# Recognising the surface of phosphocarrier protein HPr

How can a small protein cover exposed hydrophobic side chains while also satisfying the charges and backbone polar groups around them? This is the problem facing a 64-residue helical minibinder on the phosphocarrier protein HPr from unclassified Alphaproteobacteria. All structures and outcomes here are computational predictions, assessed at the interface rather than measured.

Target sequence: MTDVYAHVEIKNIKGLHARAAAAFVKIADGFIGTDISVSKNGQEVSGKSILGLMTLAASKGTVITIKTEGAEAKKALDDLVGLVNEKFNED

Starting binder: SDEDDEEIVRLIIRLVKRDIRKGNYKDWKKILKILAESLKDEFDKKNIRKVLRAAKKAAKEAKQ

The two are predicted to dock like this:
Amino acid sequence: MTDVYAHVEIKNIKGLHARAAAAFVKIADGFIGTDISVSKNGQEVSGKSILGLMTLAASKGTVITIKTEGAEAKKALDDLVGLVNEKFNED
Amino acid sequence: SDEDDEEIVRLIIRLVKRDIRKGNYKDWKKILKILAESLKDEFDKKNIRKVLRAAKKAAKEAKQ
Repeated sequence: MTDVYAHVEIKNIKGLHARAAAAFVKIADGFIGTDISVSKNGQEVSGKSILGLMTLAASKGTVITIKTEGAEAKKALDDLVGLVNEKFNED
Repeated sequence: SDEDDEEIVRLIIRLVKRDIRKGNYKDWKKILKILAESLKDEFDKKNIRKVLRAAKKAAKEAKQ
């Protein structure tokens, strides 16, 4: 099964901070059979790990890569890209 | 609102504790620094202390 990925720009003022990371993991957790990863500049973390996401410290204007694989990989990707494009429902 | 902050703080605590309990993060001092830095401009000191205290407790329990 082939993974899918997207490059998406962080648009919210505070970036991938605690609230944004929690919102991301909440969506990611809904895709139980899907492997989700997020990377920035070669550093890759699990998209189901709030500490991992916070460690990336992706600020506004940073391009991250979201990669999904497994069950519902495309839907998981679309939902997570949507969250980032909607500024994590902030701002 | 304070009620919305309580709900998101509870979620953050749950997710942080889950990560710590899974053993994916071995440098607990580094973890606490990351948490403090990410939280300091989002939440008041009371809520930050709640998250940090919960993380410290989970880390001590995970070491056993």

At the start, binder helices 1 and 2 cover the nonpolar target residues A18, A22, V25, I50, L51 and M54. Binder D5 and E42 pair with target R19, binder R18 pairs with target D29, and binder D19 hydrogen-bonds around target S49. Each variant is made from, and compared with, the current lead, initially this design. All replacements are in the binder.

## Variant 1

With D19P+Y25F+E42D+F43M, predicted affinity falls. Proline in helix 1 loses the aspartate's hydrogen bonds to target S49 and the backbone of I50 and L51, and may strain the helix. Binder D42 keeps most of the glutamate's contacts, while M43 only grazes target R19.

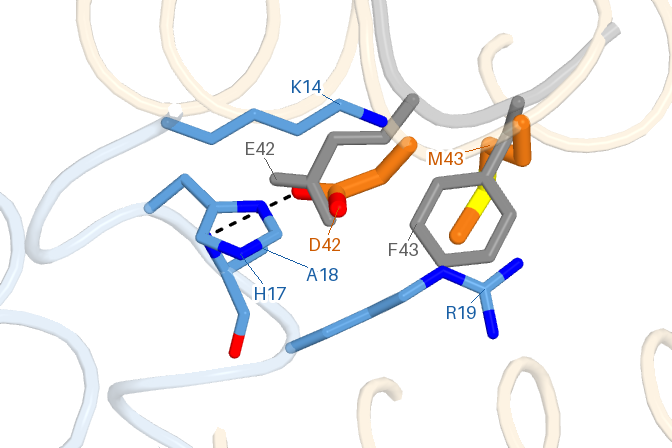
E42D+F43M beside target K14, H17, A18 and R19, with old side chains gray, new ones orange and target residues blue. In every panel, a dashed line is a polar contact in that particular model; a bond that most other predictions lack is treated as absent in the text.

## Variant 2

Predicted affinity falls sharply with I12W+L15Y+I20R+E42I. The new helix 1 aromatics reach more of the target, but isoleucine in helix 2 gives up the glutamate's polar bonds to target H17, A18 and R19. Wider coverage apparently fails to compensate.

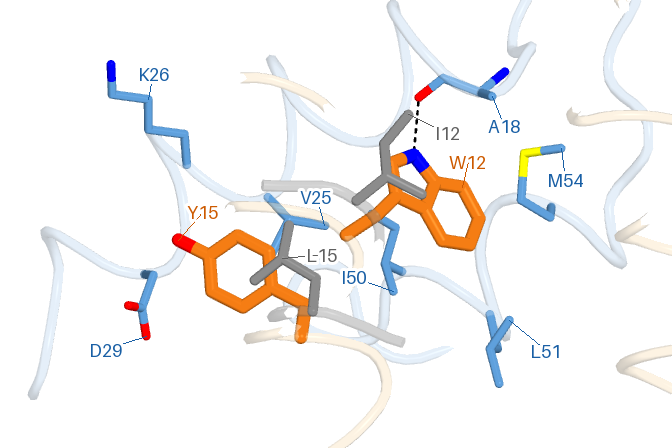
L15Y+I12W among target A18, V25, K26, D29, I50, L51 and M54.

## Variant 3

V16T+R18Q+E42L brings a fall in predicted affinity. Binder Q18 reduces the salt bridge with target D29 to a hydrogen bond, and binder L42 merely rests against target K14 and H17. Losing charge pairs at both edges of the site is a likely cost.

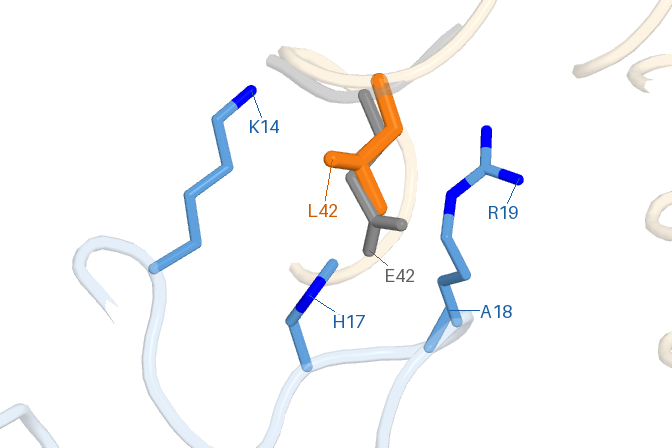
E42L near target K14, H17, A18 and R19.

## Variant 4

For I12M+L15M+D19N+Y25W, predicted affinity falls steeply. The contacts explain little: the replaced helix 1 positions keep their partners and the loop tryptophan gains target L51 and G52, although binder L11 leaves target A22. Flexible methionines or weaker hydrogen bonds from neutral asparagine may contribute.

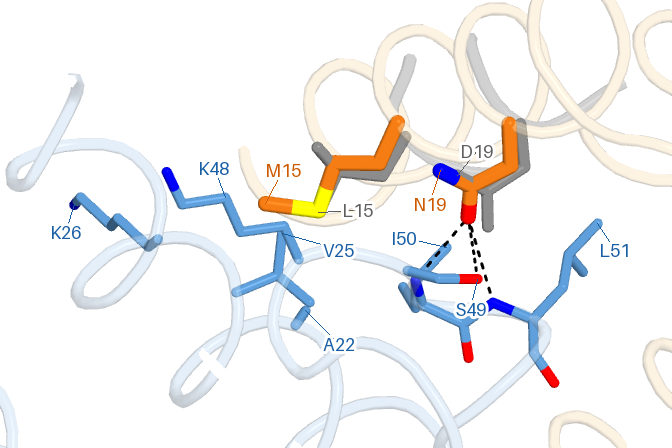
D19N+L15M with target A22, V25, K26 and K48 through L51.

## Variant 5

A large fall in predicted affinity follows R18I+I34R+E42L. Binder position 18 loses its bonds to target D29 and the K48 backbone, R34 in helix 2 scarcely reaches target M54, and the glutamate's polar network disappears again. The damage may be cumulative.

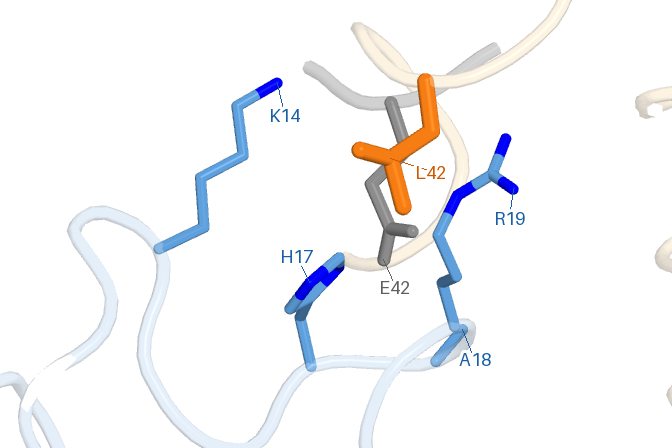
E42L alongside target K14, H17, A18 and R19.

## Variant 6

With I8T+N24T+Y25L+W28L, predicted affinity rises, and this becomes the current lead. Binder T8 lies against target R19 as isoleucine did, and loop residue T24 brushes target S49. Binder positions 25 and 28 lack stable target contacts before and after, so the contacts do not explain the gain.

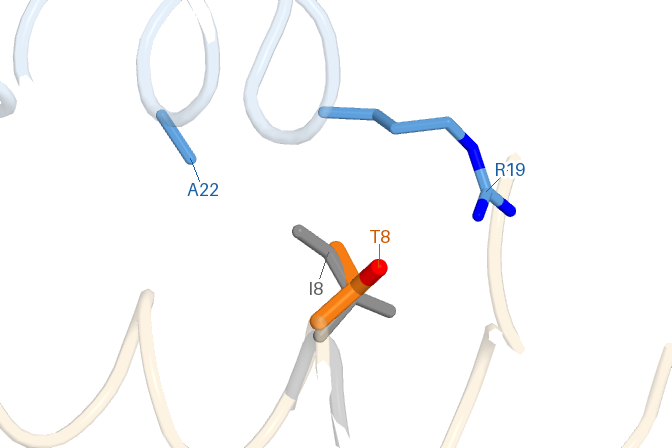
I8T beside target R19 and A22.

## Variant 7

Predicted affinity falls a long way with L15I+L35E+E42R+F43N. The binder cannot be placed reliably, so its new contacts are unknown. In the current lead, L35 covers target L51 and M54, a setting that probably disfavors a carboxylate, but any of the replacements could contribute.

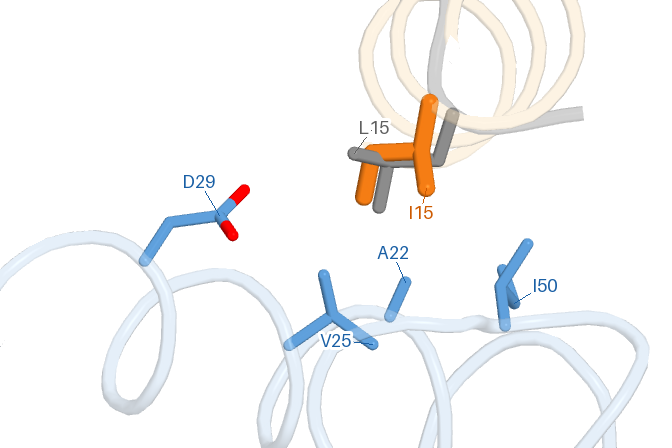
L15I with target A22, V25, D29 and I50.

## Variant 8

D5F+L15A+S38T+E42Y makes predicted affinity fall sharply. Binder positions 5 and 42 lose their salt bridges to target R19, T38 loses the hydrogen bond to target A18, and the small A15 no longer reaches target A22 or V25. The binder shifts, and new salt bridges from its D4 and E7 apparently cannot compensate.

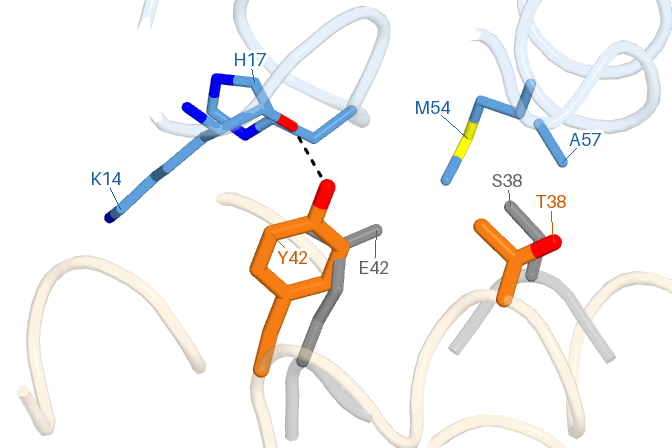
E42Y+S38T near target K14, H17, M54 and A57, with the old binder laid onto the new pose.

## Variant 9

Under I31M+L39F+E42G, predicted affinity falls. In helix 2, M31 and F39 keep their predecessors' partners, target L51 and A18 respectively. Glycine removes the glutamate's polar bonds and may loosen the helix, consistent with binder S38 losing its bond to the target A18 backbone.

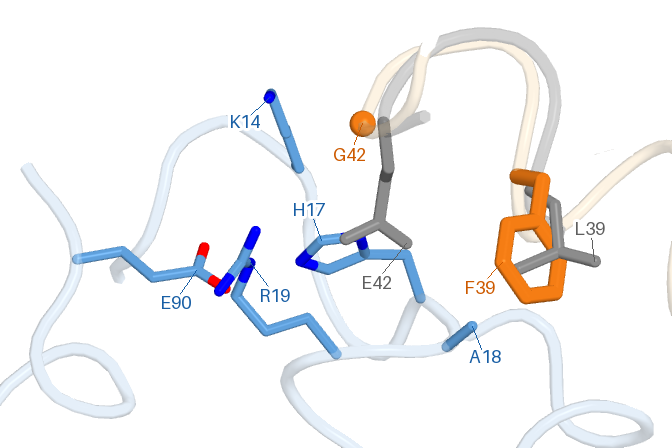
E42G+L39F amid target K14, H17, A18, R19 and E90.

## Variant 10

I31M+I34Q+E42R leaves predicted affinity about level, and the current lead stays. Binder position 31 trades target L51 for T55, Q34 only skims target M54, and R42 lies against the like-charged target R19. These contacts do not explain the tolerance, but losing E42 evidently need not always be costly.

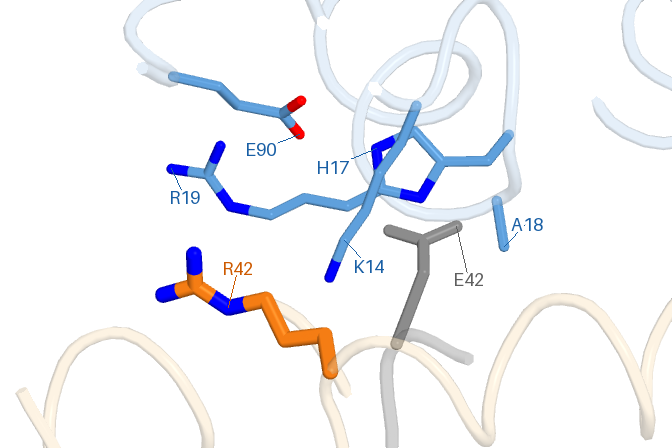
E42R near target K14, H17, A18, R19 and E90.

## Variant 11

Predicted affinity falls with D5L+L15Q+F43M. Binder L5 touches target R19 without a salt bridge, and M43 loses that partner. Binder Q15 leaves target A22 and V25 to hydrogen-bond with the K48 and I50 backbone, and the pose shifts. A polar side chain seems poorly suited to the leucine's nonpolar seat.

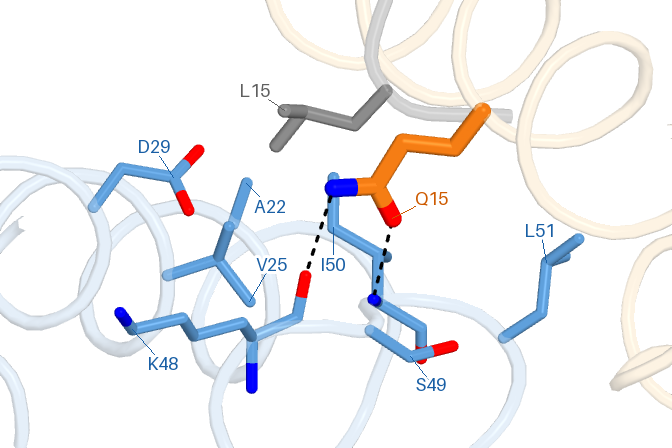
L15Q among target A22, V25, D29 and K48 through L51.

## Variant 12

With L11F+L39I+E42R+F43Y, predicted affinity falls. Binder F11 keeps the leucine's partners, but I39 and Y43 draw away from target A18 and R19. Binder R42 loses the glutamate's bonds and sits near target K14, so repulsion may compound the looser fit.

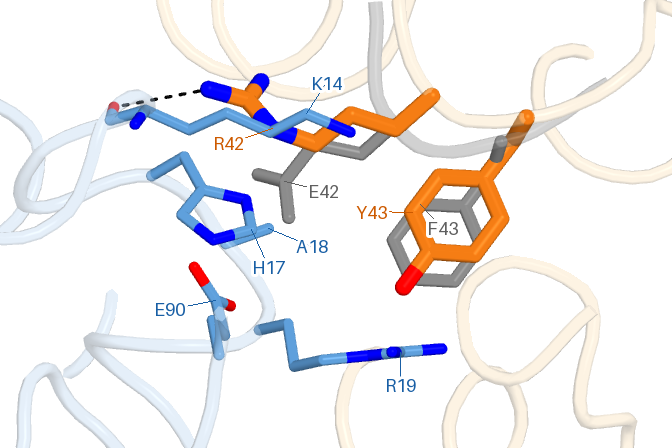
E42R+F43Y beside target K14, H17, A18, R19 and E90.

## Variant 13

I20F+D41E+K63E brings a rise in predicted affinity and is carried forward as the current lead. In helix 1, F20 settles against target L51, which isoleucine hardly reached. Binder E41 retains its backbone hydrogen bond to target K14, and E63 in helix 3 has no lasting target contact. Better burial of target L51 is a plausible cause, though no replacement is tested alone.

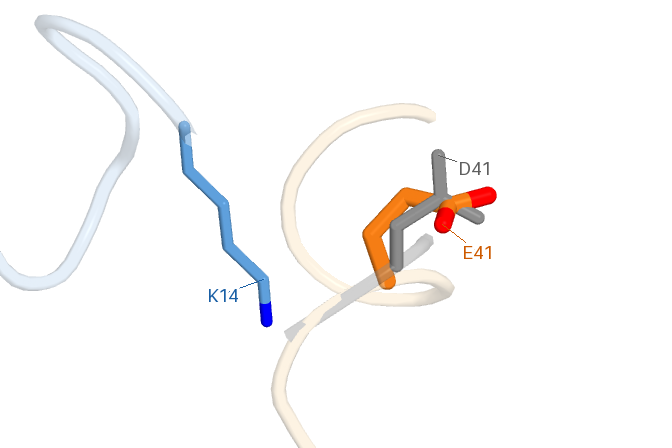
D41E beside target K14.

## Variant 14

For E7K+L11N+L25Y+F43H, predicted affinity falls. The loop tyrosine adds hydrogen bonds to target S49 and G52. However, binder N11 largely gives up the leucine's contact with target A22 and K26, and H43 only brushes target R19. Lost packing may outweigh the new bonds.

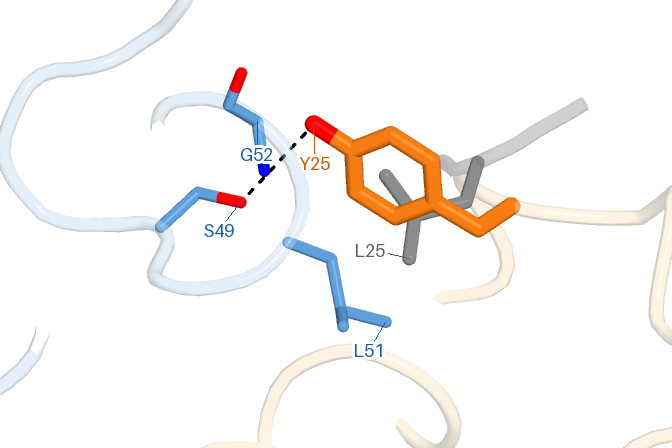
L25Y with target S49, L51 and G52.

## Variant 15

Predicted affinity falls steeply with I12V+L35V+F43M. Binder position 12 loses target A18, position 35 loses target L51, and position 43 loses target R19. All remain hydrophobic, suggesting that reach and shape matter as well as nonpolar character.

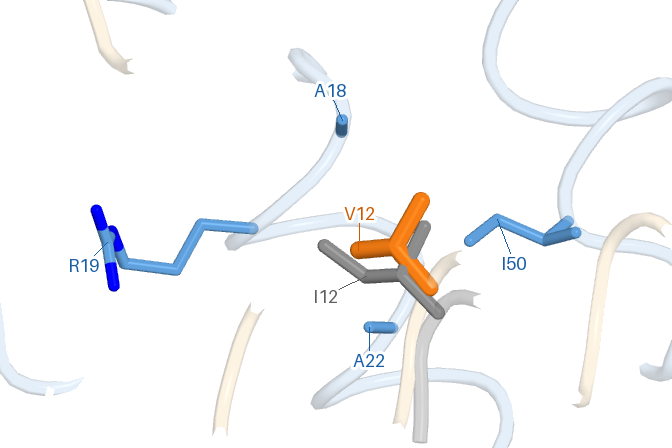
I12V near target A18, R19, A22 and I50.

## Variant 16

V16E+I34L+L35N+F43Y produces a large fall in predicted affinity. No trustworthy arrangement of the complex emerges. Binder V16 and L35 both contact target L51 in the current lead, so burying charged or polar groups there is a possible penalty.

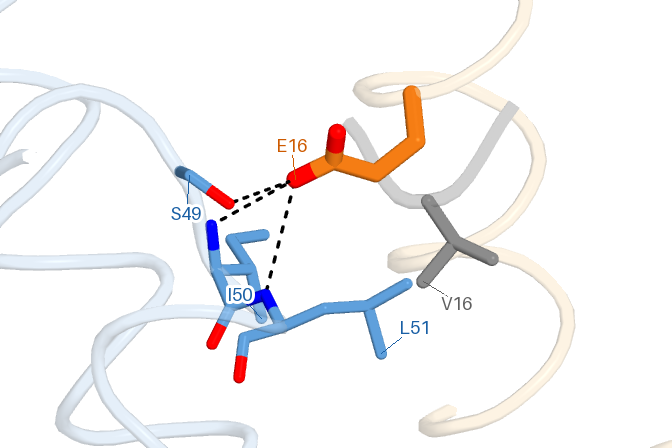
V16E with target S49, I50 and L51.

## Variant 17

With D5Y+I12H+D19Q, predicted affinity falls sharply. Binder Q19 still bonds to target S49 but loses the backbone of I50 and L51, perhaps because it is too long. Binder Y5 forfeits the salt bridge to target R19, and H12 puts a polar ring against target A18 and I50, albeit with a new hydrogen bond.

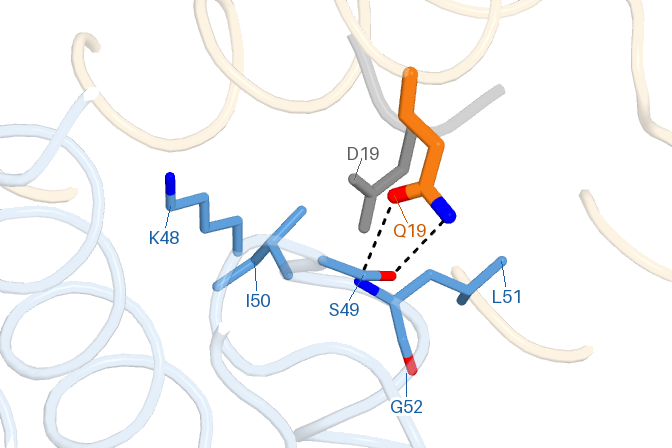
D19Q beside target K48 through G52.

## Variant 18

Predicted affinity falls greatly with L11F+R18F+I31A+L35W. Binder F18 cannot keep the arginine's bonds to target D29 and K48, and A31 falls short of target L51. Binder W35 adds a hydrogen bond to target T55, but its bulk may be why neighboring I34 loses target M54.

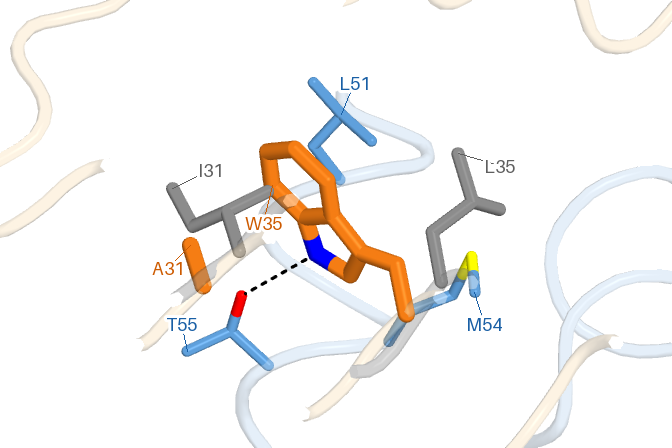
L35W+I31A near target L51, M54 and T55.

## What this surface asks of a binder

The best design is variant 13, which carries I8T+N24T+Y25L+W28L together with I20F+D41E+K63E. Its predicted affinity exceeds that of the starting design, and its interface is modelled with confidence.

Final binder: SDEDDEETVRLIIRLVKRDFRKGTLKDLKKILKILAESLKEEFDKKNIRKVLRAAKKAAKEAEQ

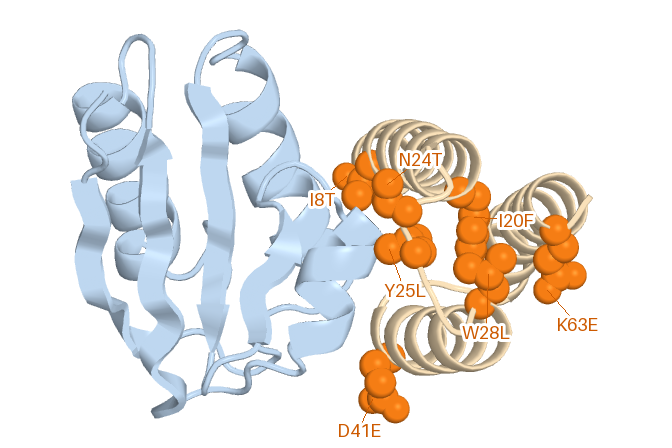
The whole final complex, with the target pale blue, the binder pale orange and side chains that differ from the start as orange spheres.

The predictions favor a well-fitted hydrophobic center. Binder L11, I12 and L15 cover target A18, A22, V25 and I50, while binder V16, F20, L25, I31, I34 and L35 surround target L51 and M54.

Around this center they favor matched polar groups: a short carboxylate at binder position 19 for target S49 and the adjoining backbone, arginine at 18 for target D29, and aspartate at 5 for target R19, against which binder F43 also rests. Glutamate at binder position 42 suits target H17 and the backbone of A18 and R19, although one variant with arginine there holds level.

Because replacements come in groups, these preferences are inferences. On that basis, the predictions argue against shortening the central hydrophobic side chains or making them polar, replacing binder D19 or F43, and trading the rim's salt bridges and hydrogen bonds for nonpolar bulk.